The target is a pyridoxamine 5'-phosphate oxidase family protein from Sporichthya, or possibly one domain of it. The site spans a helix, several strands and neighboring loops, and mixes hydrophobic patches with charged side chains.

Target sequence: MSLPGSVVRHLDPLDEKTAMTLLAREQVGRLAFCMHGGPHIEVVNFVVVDGDVIFRIGVSAKLAALGRGGVFALQCDRINTGTRTGWTVTVQGPARTLSAEEVAALPIQPDPWAPGERPRVVCLTPRHIFGRVLSADE

The starting design is a 68-residue minibinder: KPLRYFGMDITEFIPKVERLIESTKRAVERAREEGRSGRAEALSMVLDSLQDFLATLKRRRAAERAAQ

Predicted starting complex, target first:
């Protein structure tokens, strides 16, 4: 029995199949990477193709992070802040630039919503998949 | 070139999502039976997201058929 006015919160794992299925539904996420000794986060438009995360980047410092062999992460969520409930999905793994031939072979292209030149197409291969369910019981 | 979903075409993938939806519905029901109303609500948000995806997939399937 909880005390009057108390709330018990849980953060439970979400199985990988469900997590990847939720990710495949999404088109916008937060890409995380490291450069110049610090973390960076950017909103990206992406598609999931056969379990890989495909998105476009400009020719800027993101390419340098790829050249350093860094690990990239992408996160999506659905949170109801009023009830403090929802789910999150984070994937983490290596990324590489696709060749022009590989890009032409894609069944669907990532379509950036914002203007700007983004000639590079990147494939993030999830090696770790973190699904979580946030709940609050009273 | 039709989109592949984890090695499946859309006709194969839709039943997989439907099964996830059904198993999620059962998980919601179990949480309610156990008095875990907060968990039931959180799982209902997962369920809503899967149901939205299914609706999207059915629209994509219809669009693919119309383009043939």
């Amino acid at each position: 029995m909880s005390l009057p006015g108390s709330v018990v919160r849980h953060l439970d794992p979400l199985d990988e199949k469900t997590a990847m299925t939720l990710l495949a539904r999404e088109q916008v996420g937060r890409l995380a990477f490291c450069m110049h000794g610090g973390p960076h986060i950017e909103v990206v438009n992406f598609v999931v193709v056969d379990g890989d995360v495909i998105f476009r980047i400009g020719v800027s410092a993101k390419l340098a992070a790829l050249g350093r062999g860094g690990v990239f992460a992408l996160q999506c969520d659905r949170i109801n802040t009023g009830t403090r409930t929802g789910w999150t999905v984070t994937v983490q793994g290596p990324a590489r630039t696709l060749s022009a031939e590989e890009v032409a072979a894609l069944p669907i292209q990532p379509d950036p919503w914002a203007p700007g030149e983004r000639p590079r197409v990147v494939c993030l291969t999830p090696r770790h998949i973190f699904g979580r369910v946030l709940s609050a019981d009273e | 070139k039709p989109l592949r979903y984890f090695g499946m075409d859309i006709t194969e993938f839709i039943p997989k999502v439907e099964r996830l939806i059904e198993s999620t519905k059962r998980a919601v029901e179990r949480a309610r039976e156990e008095g875990r109303s907060g968990r039931a609500e959180a799982l209902s948000m997962v369920l809503d997201s899967l149901q939205d995806f299914l609706a999207t997939l059915k629209r994509r399937r219809a669009a693919e058929r119309a383009a043939q």

Its N-terminal loop lies near target Asp50 and Pro107, its first helix touches target Lys17 and Thr21, and its second helix runs from target Asp137 past Trp87 to Arg25. All structures and outcomes here come from computation, and no affinity has been measured. In each round, a script makes substitutions in the best binder so far, called the reference.

Q: In round 1, the L3F and Y5K variant and the reference are predicted to bind about equally. True or false?

A: False; the variant is predicted to bind worse. In the reference's N-terminal loop, Leu3 rests against target Val49, Pro107 and Ile108, while Tyr5 only grazes target Asp50. The variant has no reliable modelled placement, so contacts cannot tell us which substitution is responsible.

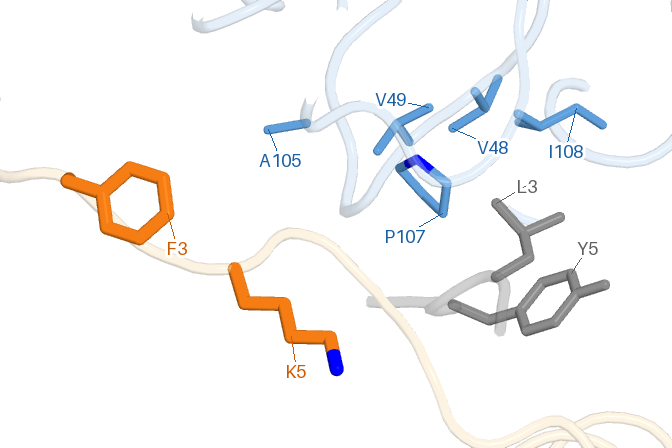
L3F and Y5K, overlaid on the earlier design's pose near target Val49, Pro107 and Ile108, with old side chains gray, new ones orange and target residues blue. Here and below, any dashes link polar atoms that lie close in one sampled model; some don't hold up in repeat predictions, and the text doesn't count them.

Q: If we swap in P15K and K16Q in round 2, does the predicted hold change?

A: Yes, it improves, and this variant becomes the reference. In the binder's first helix, Gln16 now leans on target Lys17, whereas Lys16 had no lasting contact. Position 15 stays off the interface, and binder Ser37 gains a backbone hydrogen bond to target Asp137. Removing a proline may steady the helix, and removing a positive charge near Lys17 may ease repulsion, but the two effects are not separated.

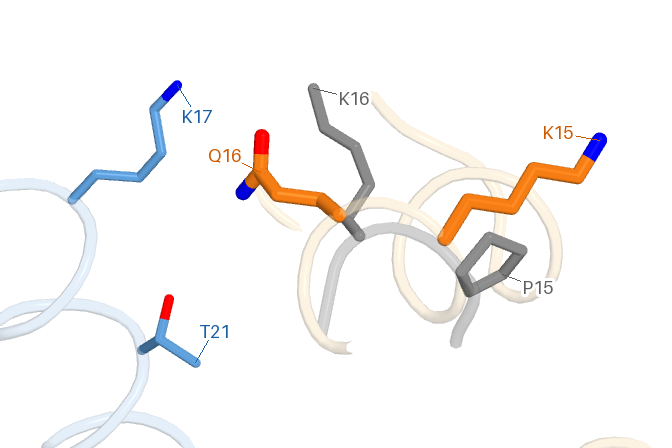
K16Q and P15K, with target Lys17 and Thr21.

Q: Would L3Y with E41N, in round 3, hurt the predicted grip?

A: No, it should hold steady, and the reference stays. Binder Tyr3 keeps leucine's contacts with target Pro107 and Ile108, trading the Val49 contact for a hydrogen bond to the Val48 backbone. In the binder's second helix, Glu41 only skims the target, so Asn41 probably gives up little by losing touch.

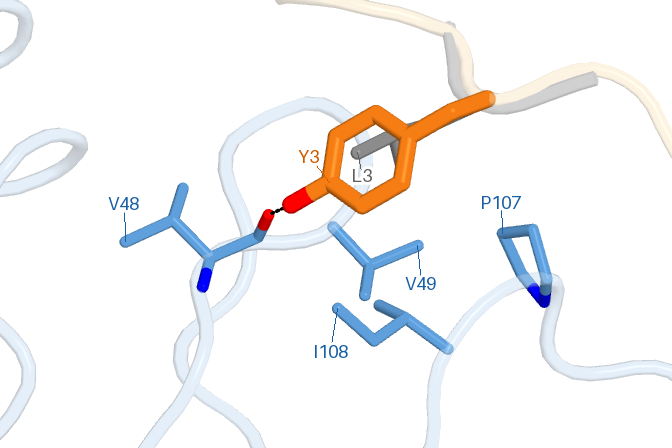
L3Y beside target Val48, Val49, Pro107 and Ile108.

Q: Round 4 pairs E41N with D52K. Is it true that predicted binding stays about the same?

A: True, and the reference is kept. Binder Asn41 again makes no lasting contact. Further along the second helix, Lys52 replaces aspartate's salt bridge to target Arg25 with contact between like charges. That looks unfavorable, so the bridge may be worth little here, or new contacts from binder Ala42 and Ser49 may compensate.

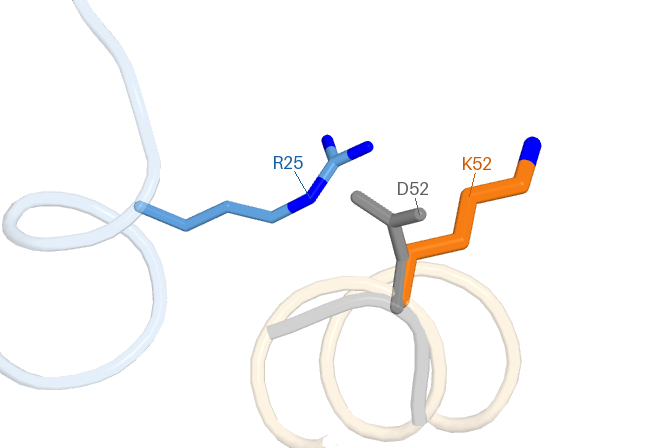
D52K next to target Arg25.

Q: Does swapping in V17L and D52L in round 5 alter the modelled hold?

A: Yes, it loosens. Binder Leu52 touches target Arg25 without a salt bridge. In the first helix, Leu17 brushes target Thr21 just as valine does, but binder Leu20 shifts from target Lys17 to Thr18. Since round 4 tolerates losing the bridge, that loss alone is a poor explanation; the larger residue at 17 may disturb the helix's seating.

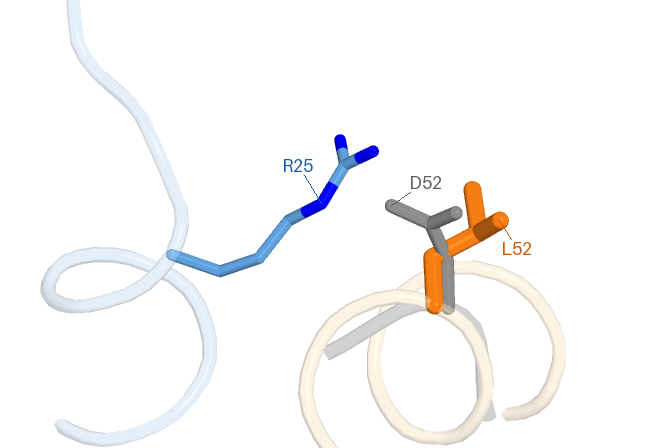
D52L next to target Arg25.

Q: Would round 6's F6L and Q16L weaken the predicted grip?

A: No, it should stay about level, and neither is kept. Phe6, in the binder's loop, covers target Met20, Ala24 and Gly51 and makes a backbone hydrogen bond to Asp50; leucine retains only Met20. Binder Leu16 merely grazes target Lys17 and Thr21. Apparently neither the ring nor the glutamine is essential.

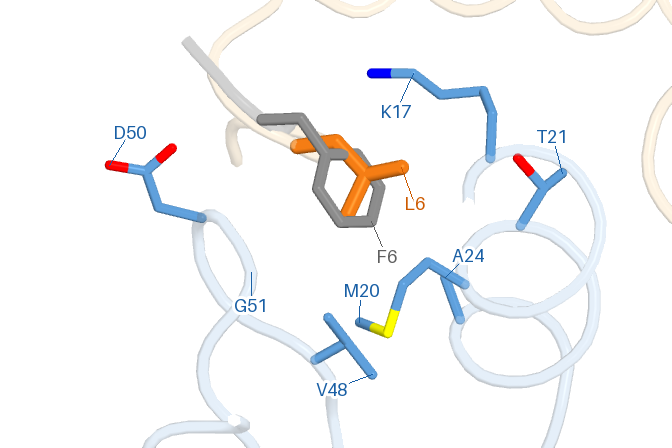
F6L near target Met20, Ala24, Asp50 and Gly51.

Q: In round 7, the A27S and S49D variant and the reference have similar predicted binding. True or false?

A: False; the variant is predicted to bind far better and becomes the reference. In the binder's second helix, Ser49 hydrogen-bonds to target Trp87. Asp49 keeps that bond and adds salt bridges to target Arg25 and Arg78, plus a backbone hydrogen bond to Arg25. A carboxylate suits this spot, with positive groups and an indole donor close by. Binder position 27 stays off the interface, so S49D is the likelier cause, though it is not tested alone.

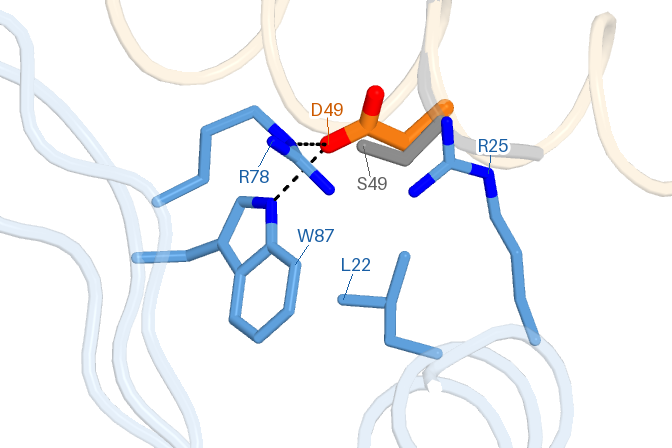
S49D among target Leu22, Arg25, Arg78 and Trp87.

Q: With R36N and G38T swapped in for round 8, is the predicted hold any different?

A: Yes, it is weaker. Binder Arg36, in the loop before the second helix, touches target His10 and forms a salt bridge with Asp137; asparagine does neither. Thr38 bonds to target Ala136 and Glu138, but the backbone hydrogen bonds from binder residues 37 to 39 to Asp137 disappear. Aspartate suits the exposed amides at a helix's start, and the new contacts apparently fail to replace that arrangement.

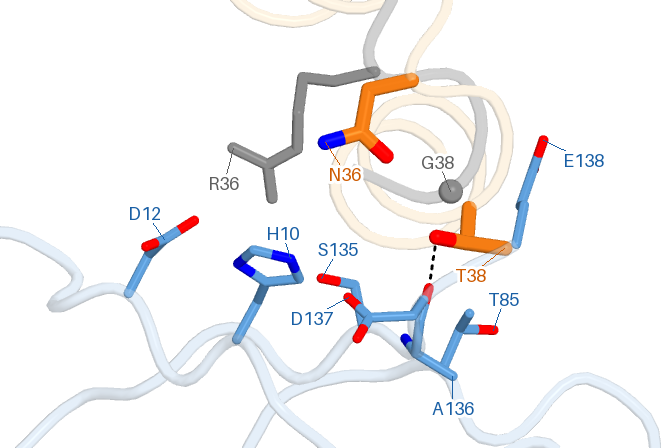
G38T and R36N near target His10, Ala136, Asp137 and Glu138.

Q: Would L20F with R36P damage the modelled grip in round 9?

A: Yes, it would weaken it greatly. Binder Phe20 meets the same target residues as leucine, Lys17 and Thr21. Pro36 loses arginine's contacts, and binder Ser37 and Arg39 lose their backbone bonds to target Asp137, although Gly38 gains one to Ala136. Disruption around Asp137 is a plausible cause, but the bulkier ring at 20 may contribute.

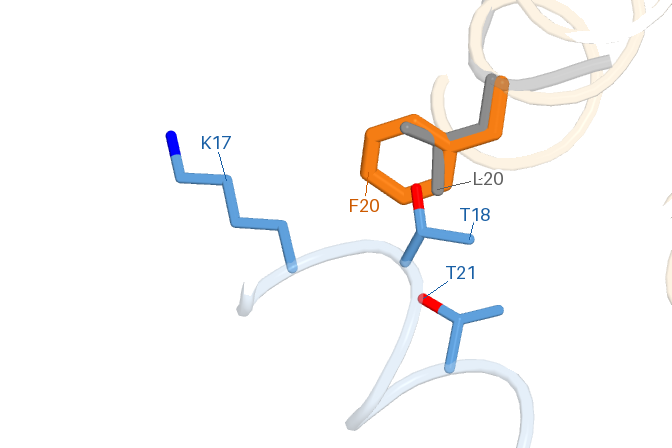
L20F beside target Lys17, Thr18 and Thr21.

Q: Is it true that D52K with F53H, in round 10, leaves predicted binding about unchanged?

A: No, the variant is predicted to bind worse. Phe53, in the binder's second helix, lies across target Thr21, Ala24 and Arg25. Histidine keeps these neighbors and bonds to the Thr21 backbone, but is more polar. Binder Lys52 gives up the Arg25 salt bridge, and Asp49 loses some contact with that arginine. D52K is tolerated in round 4, which casts suspicion on histidine, although lysine may matter more with Asp49 present.

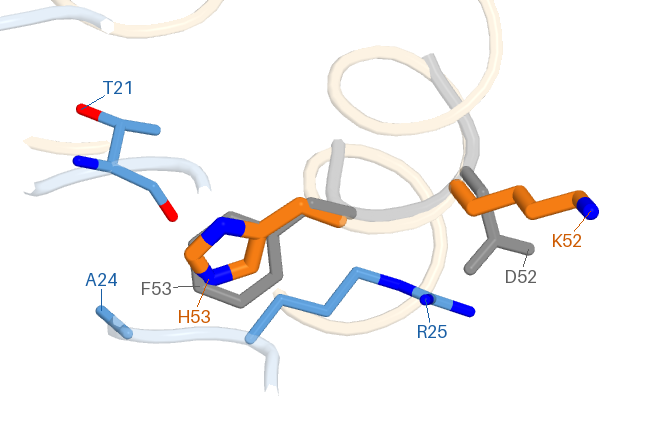
F53H and D52K by target Thr21, Ala24 and Arg25.

Q: If round 11 swaps in K1F and F53L, does the binder hold on differently?

A: Yes, it is predicted to lose hold. Binder Lys1 hydrogen-bonds to the backbone of target Ala104 and touches Ala105 and Leu106, whereas Phe1 only skims Pro107. Binder Leu53 keeps target Thr21 and Arg25 but misses Ala24. Either loss could account for the decline.

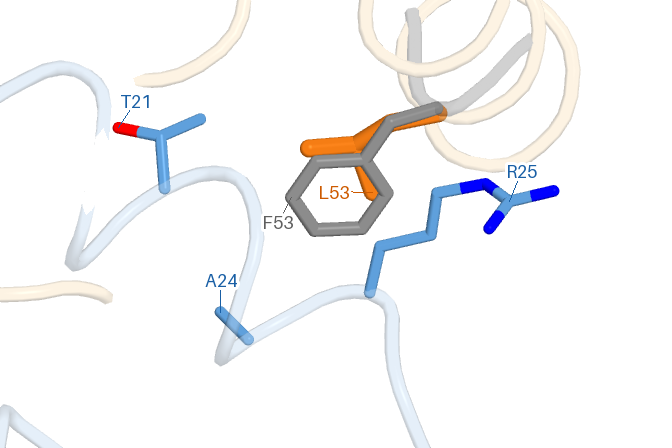
F53L by target Thr21, Ala24 and Arg25.

Q: Would E41M and F53Y cost any predicted grip in round 12?

A: No, it should be much the same, so the reference stands. Binder Met41 touches target Thr83 as glutamate does, and Tyr53 preserves the contacts with target Thr21, Ala24 and Arg25. A six-membered aromatic ring seems to fit this patch with or without a hydroxyl.

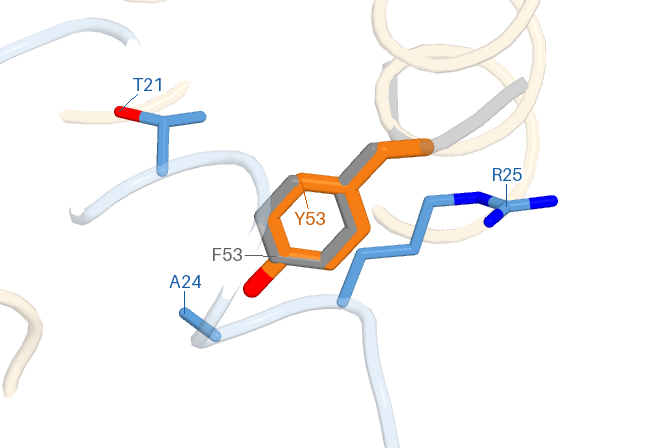
F53Y by target Thr21, Ala24 and Arg25.

Q: Round 13's E41H and D49S variant matches the reference in predicted binding. True or false?

A: False; it is predicted to bind far worse. Binder Ser49 keeps the hydrogen bond to target Trp87 but loses the salt bridges to Arg25 and Arg78. Binder His41 adds a bond to target Thr85, while Ser37 loses its bond to Asp137. With position 41 tolerant in other rounds, the missing carboxylate is the main suspect.

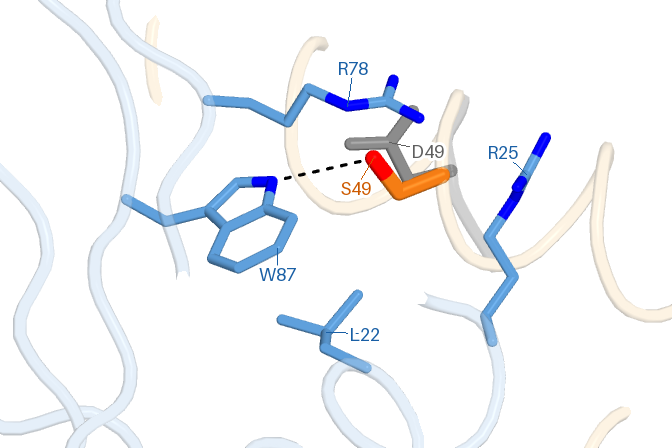
D49S among target Leu22, Arg25, Arg78 and Trp87.

Q: Do P2Q and F13M, swapped in for round 14, change the predicted hold?

A: Yes, it slips. Binder position 2, in the loop, only grazes target Pro107 before and after, and position 13, in the first helix, likewise grazes target Thr21. The contacts do not explain this result; an effect on the binder's own shape is possible.

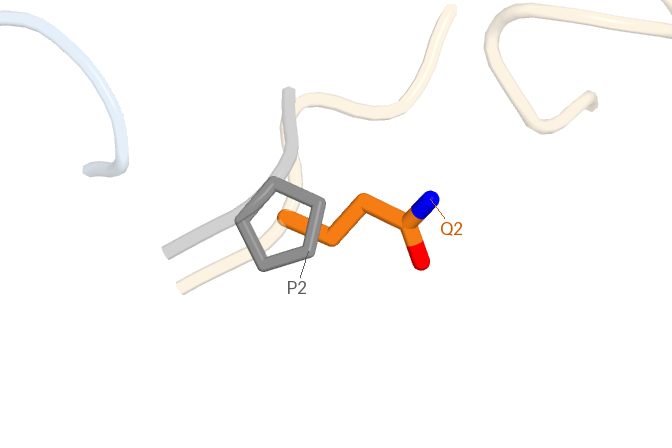
P2Q, with no target residue close enough to be drawn.

Q: Would combining F6L and F53L in round 15 hurt the computed grip?

A: Yes, it would weaken it. Binder Leu6 keeps target Met20 and Ala24 but loses Val48, Gly51 and the Asp50 hydrogen bond, and binder Arg4 also lets go of Asp50. Leu53 retains only target Arg25. F6L is tolerated in round 6 and F53L accompanies a decline in round 11, so position 53 probably matters more.

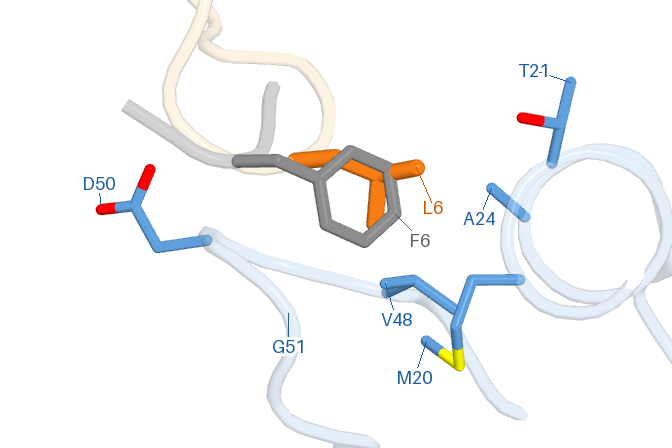
F6L near target Met20, Ala24, Val48 and Asp50.

Q: In round 16, L3F with F6M gives about the same predicted binding as the reference. True or false?

A: True, and the reference is unchanged. Binder Phe3 takes over leucine's contacts with target Val49, Pro107 and Ile108, while Met6 keeps only target Met20. Both positions appear to accept other hydrophobic side chains. This points toward Y5K as the trouble in round 1, though the reference has changed since then.

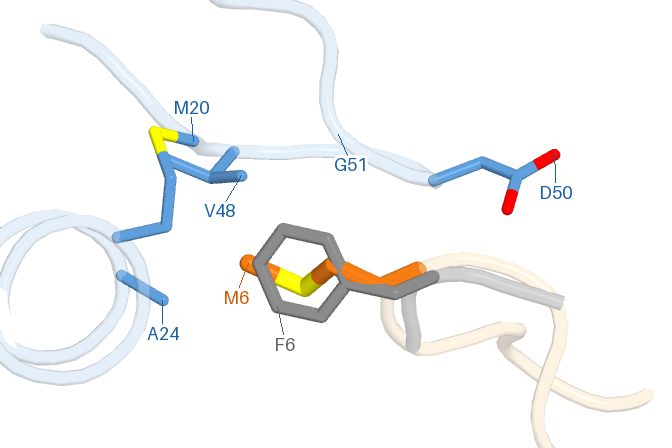
F6M near target Met20, Ala24, Val48 and Asp50.

Q: If we swap in G38K and A42G for round 17, does the modelled hold shift?

A: Not really, and neither is carried forward. Binder Lys38 trades glycine's backbone bond to target Asp137 for a bond to the Thr83 backbone and contacts with Thr85, Ser135, Asp137 and Glu138. Gly42 loses alanine's contact with target Ser135. Binder Arg36 and Ser37 also lose their polar links to Asp137, so lysine's long reach may be offsetting losses.

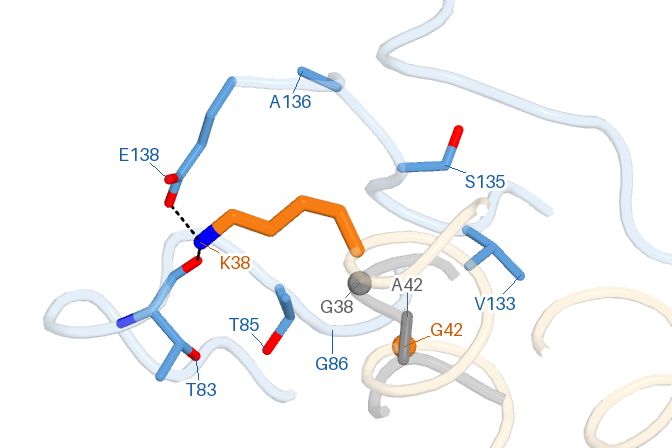
G38K and A42G near target Thr83, Thr85, Ser135 and Glu138.

Q: Would K15P with D49S, in round 18, hurt the predicted grip?

A: Yes, severely. Both restore starting residues. Binder Ser49 again holds target Trp87 without the salt bridges to Arg25 and Arg78. Pro15, like lysine, makes no lasting target contact, but may strain the first helix. The result supports a role for Asp49 without isolating it.

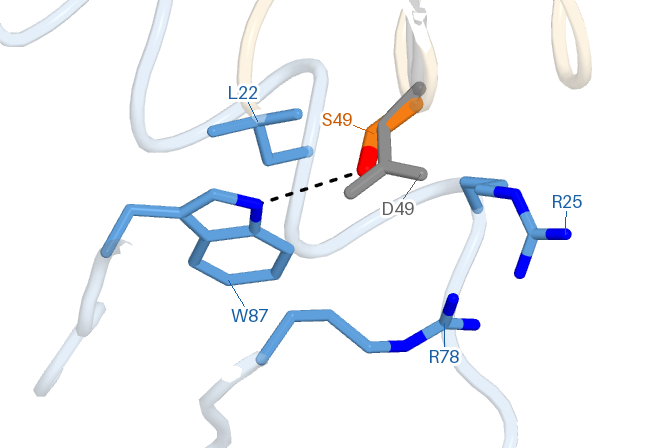
D49S among target Leu22, Arg25, Arg78 and Trp87.

Q: Is it true that round 19's G38K and D49S variant is predicted to bind about as well as the reference?

A: No, it is predicted to bind worse. Binder Ser49 hydrogen-bonds to target Arg78 and Trp87 and, through its backbone, to Arg25, but offers no charge. Lys38 reaches target Thr83, Thr85 and Glu138, while binder Arg36, Ser37 and Arg39 lose their polar links to Asp137. Serine's extra bonds may explain why the drop is milder than in rounds 13 and 18.

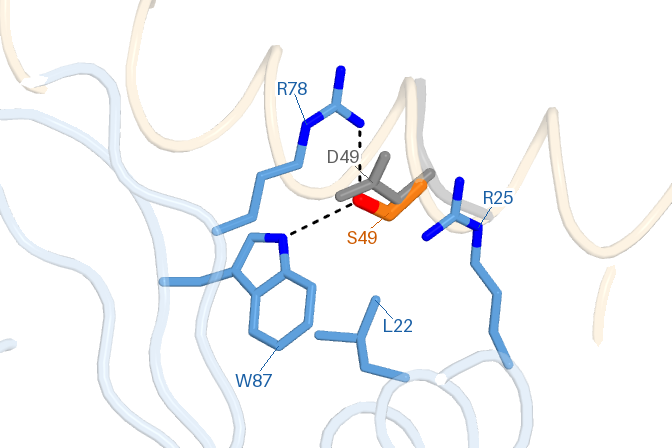
D49S among target Leu22, Arg25, Arg78 and Trp87.

The best design overall comes from round 7 and carries P15K, K16Q, A27S and S49D. It is predicted to bind far better than the start, with a confidently modelled interface.

Final sequence: KPLRYFGMDITEFIKQVERLIESTKRSVERAREEGRSGRAEALSMVLDDLQDFLATLKRRRAAERAAQ

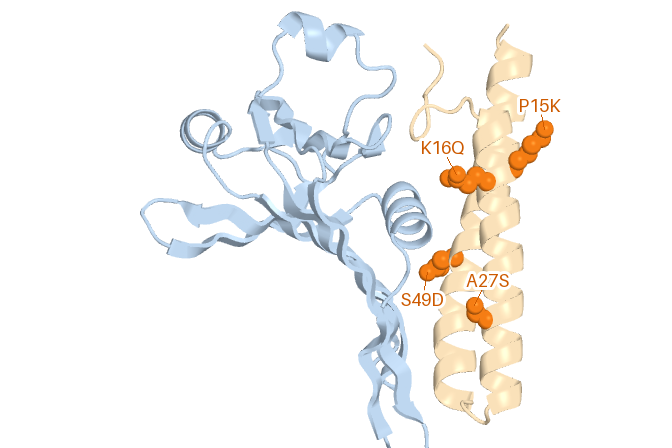
The final complex, with the target pale blue, the binder pale orange and side chains that differ from the start as orange spheres.

Above all, the predictions favor aspartate at binder position 49, where it meets target Arg25, Arg78 and Trp87; every return to serine accompanies a decline. They favor phenylalanine or tyrosine at 53, against target Thr21, Ala24 and Arg25, over leucine or histidine. They also favor Arg36 and a helix start whose backbone bonds to target Asp137, although a variant with lysine at 38 tolerates losing part of that network.

Binder Leu20, Met45, Val46 and Leu50 supply hydrophobic contact, but are little tested or untested. Positions 3 and 6 accept several large, mostly nonpolar side chains, position 41 is permissive, and the salt bridge from Asp52 seems secondary. With the caution that substitutions always come in pairs here, the predictions argue against proline at 15 or 36, against removing the negative charge at 49, and against assuming that residues with little target contact can be changed freely.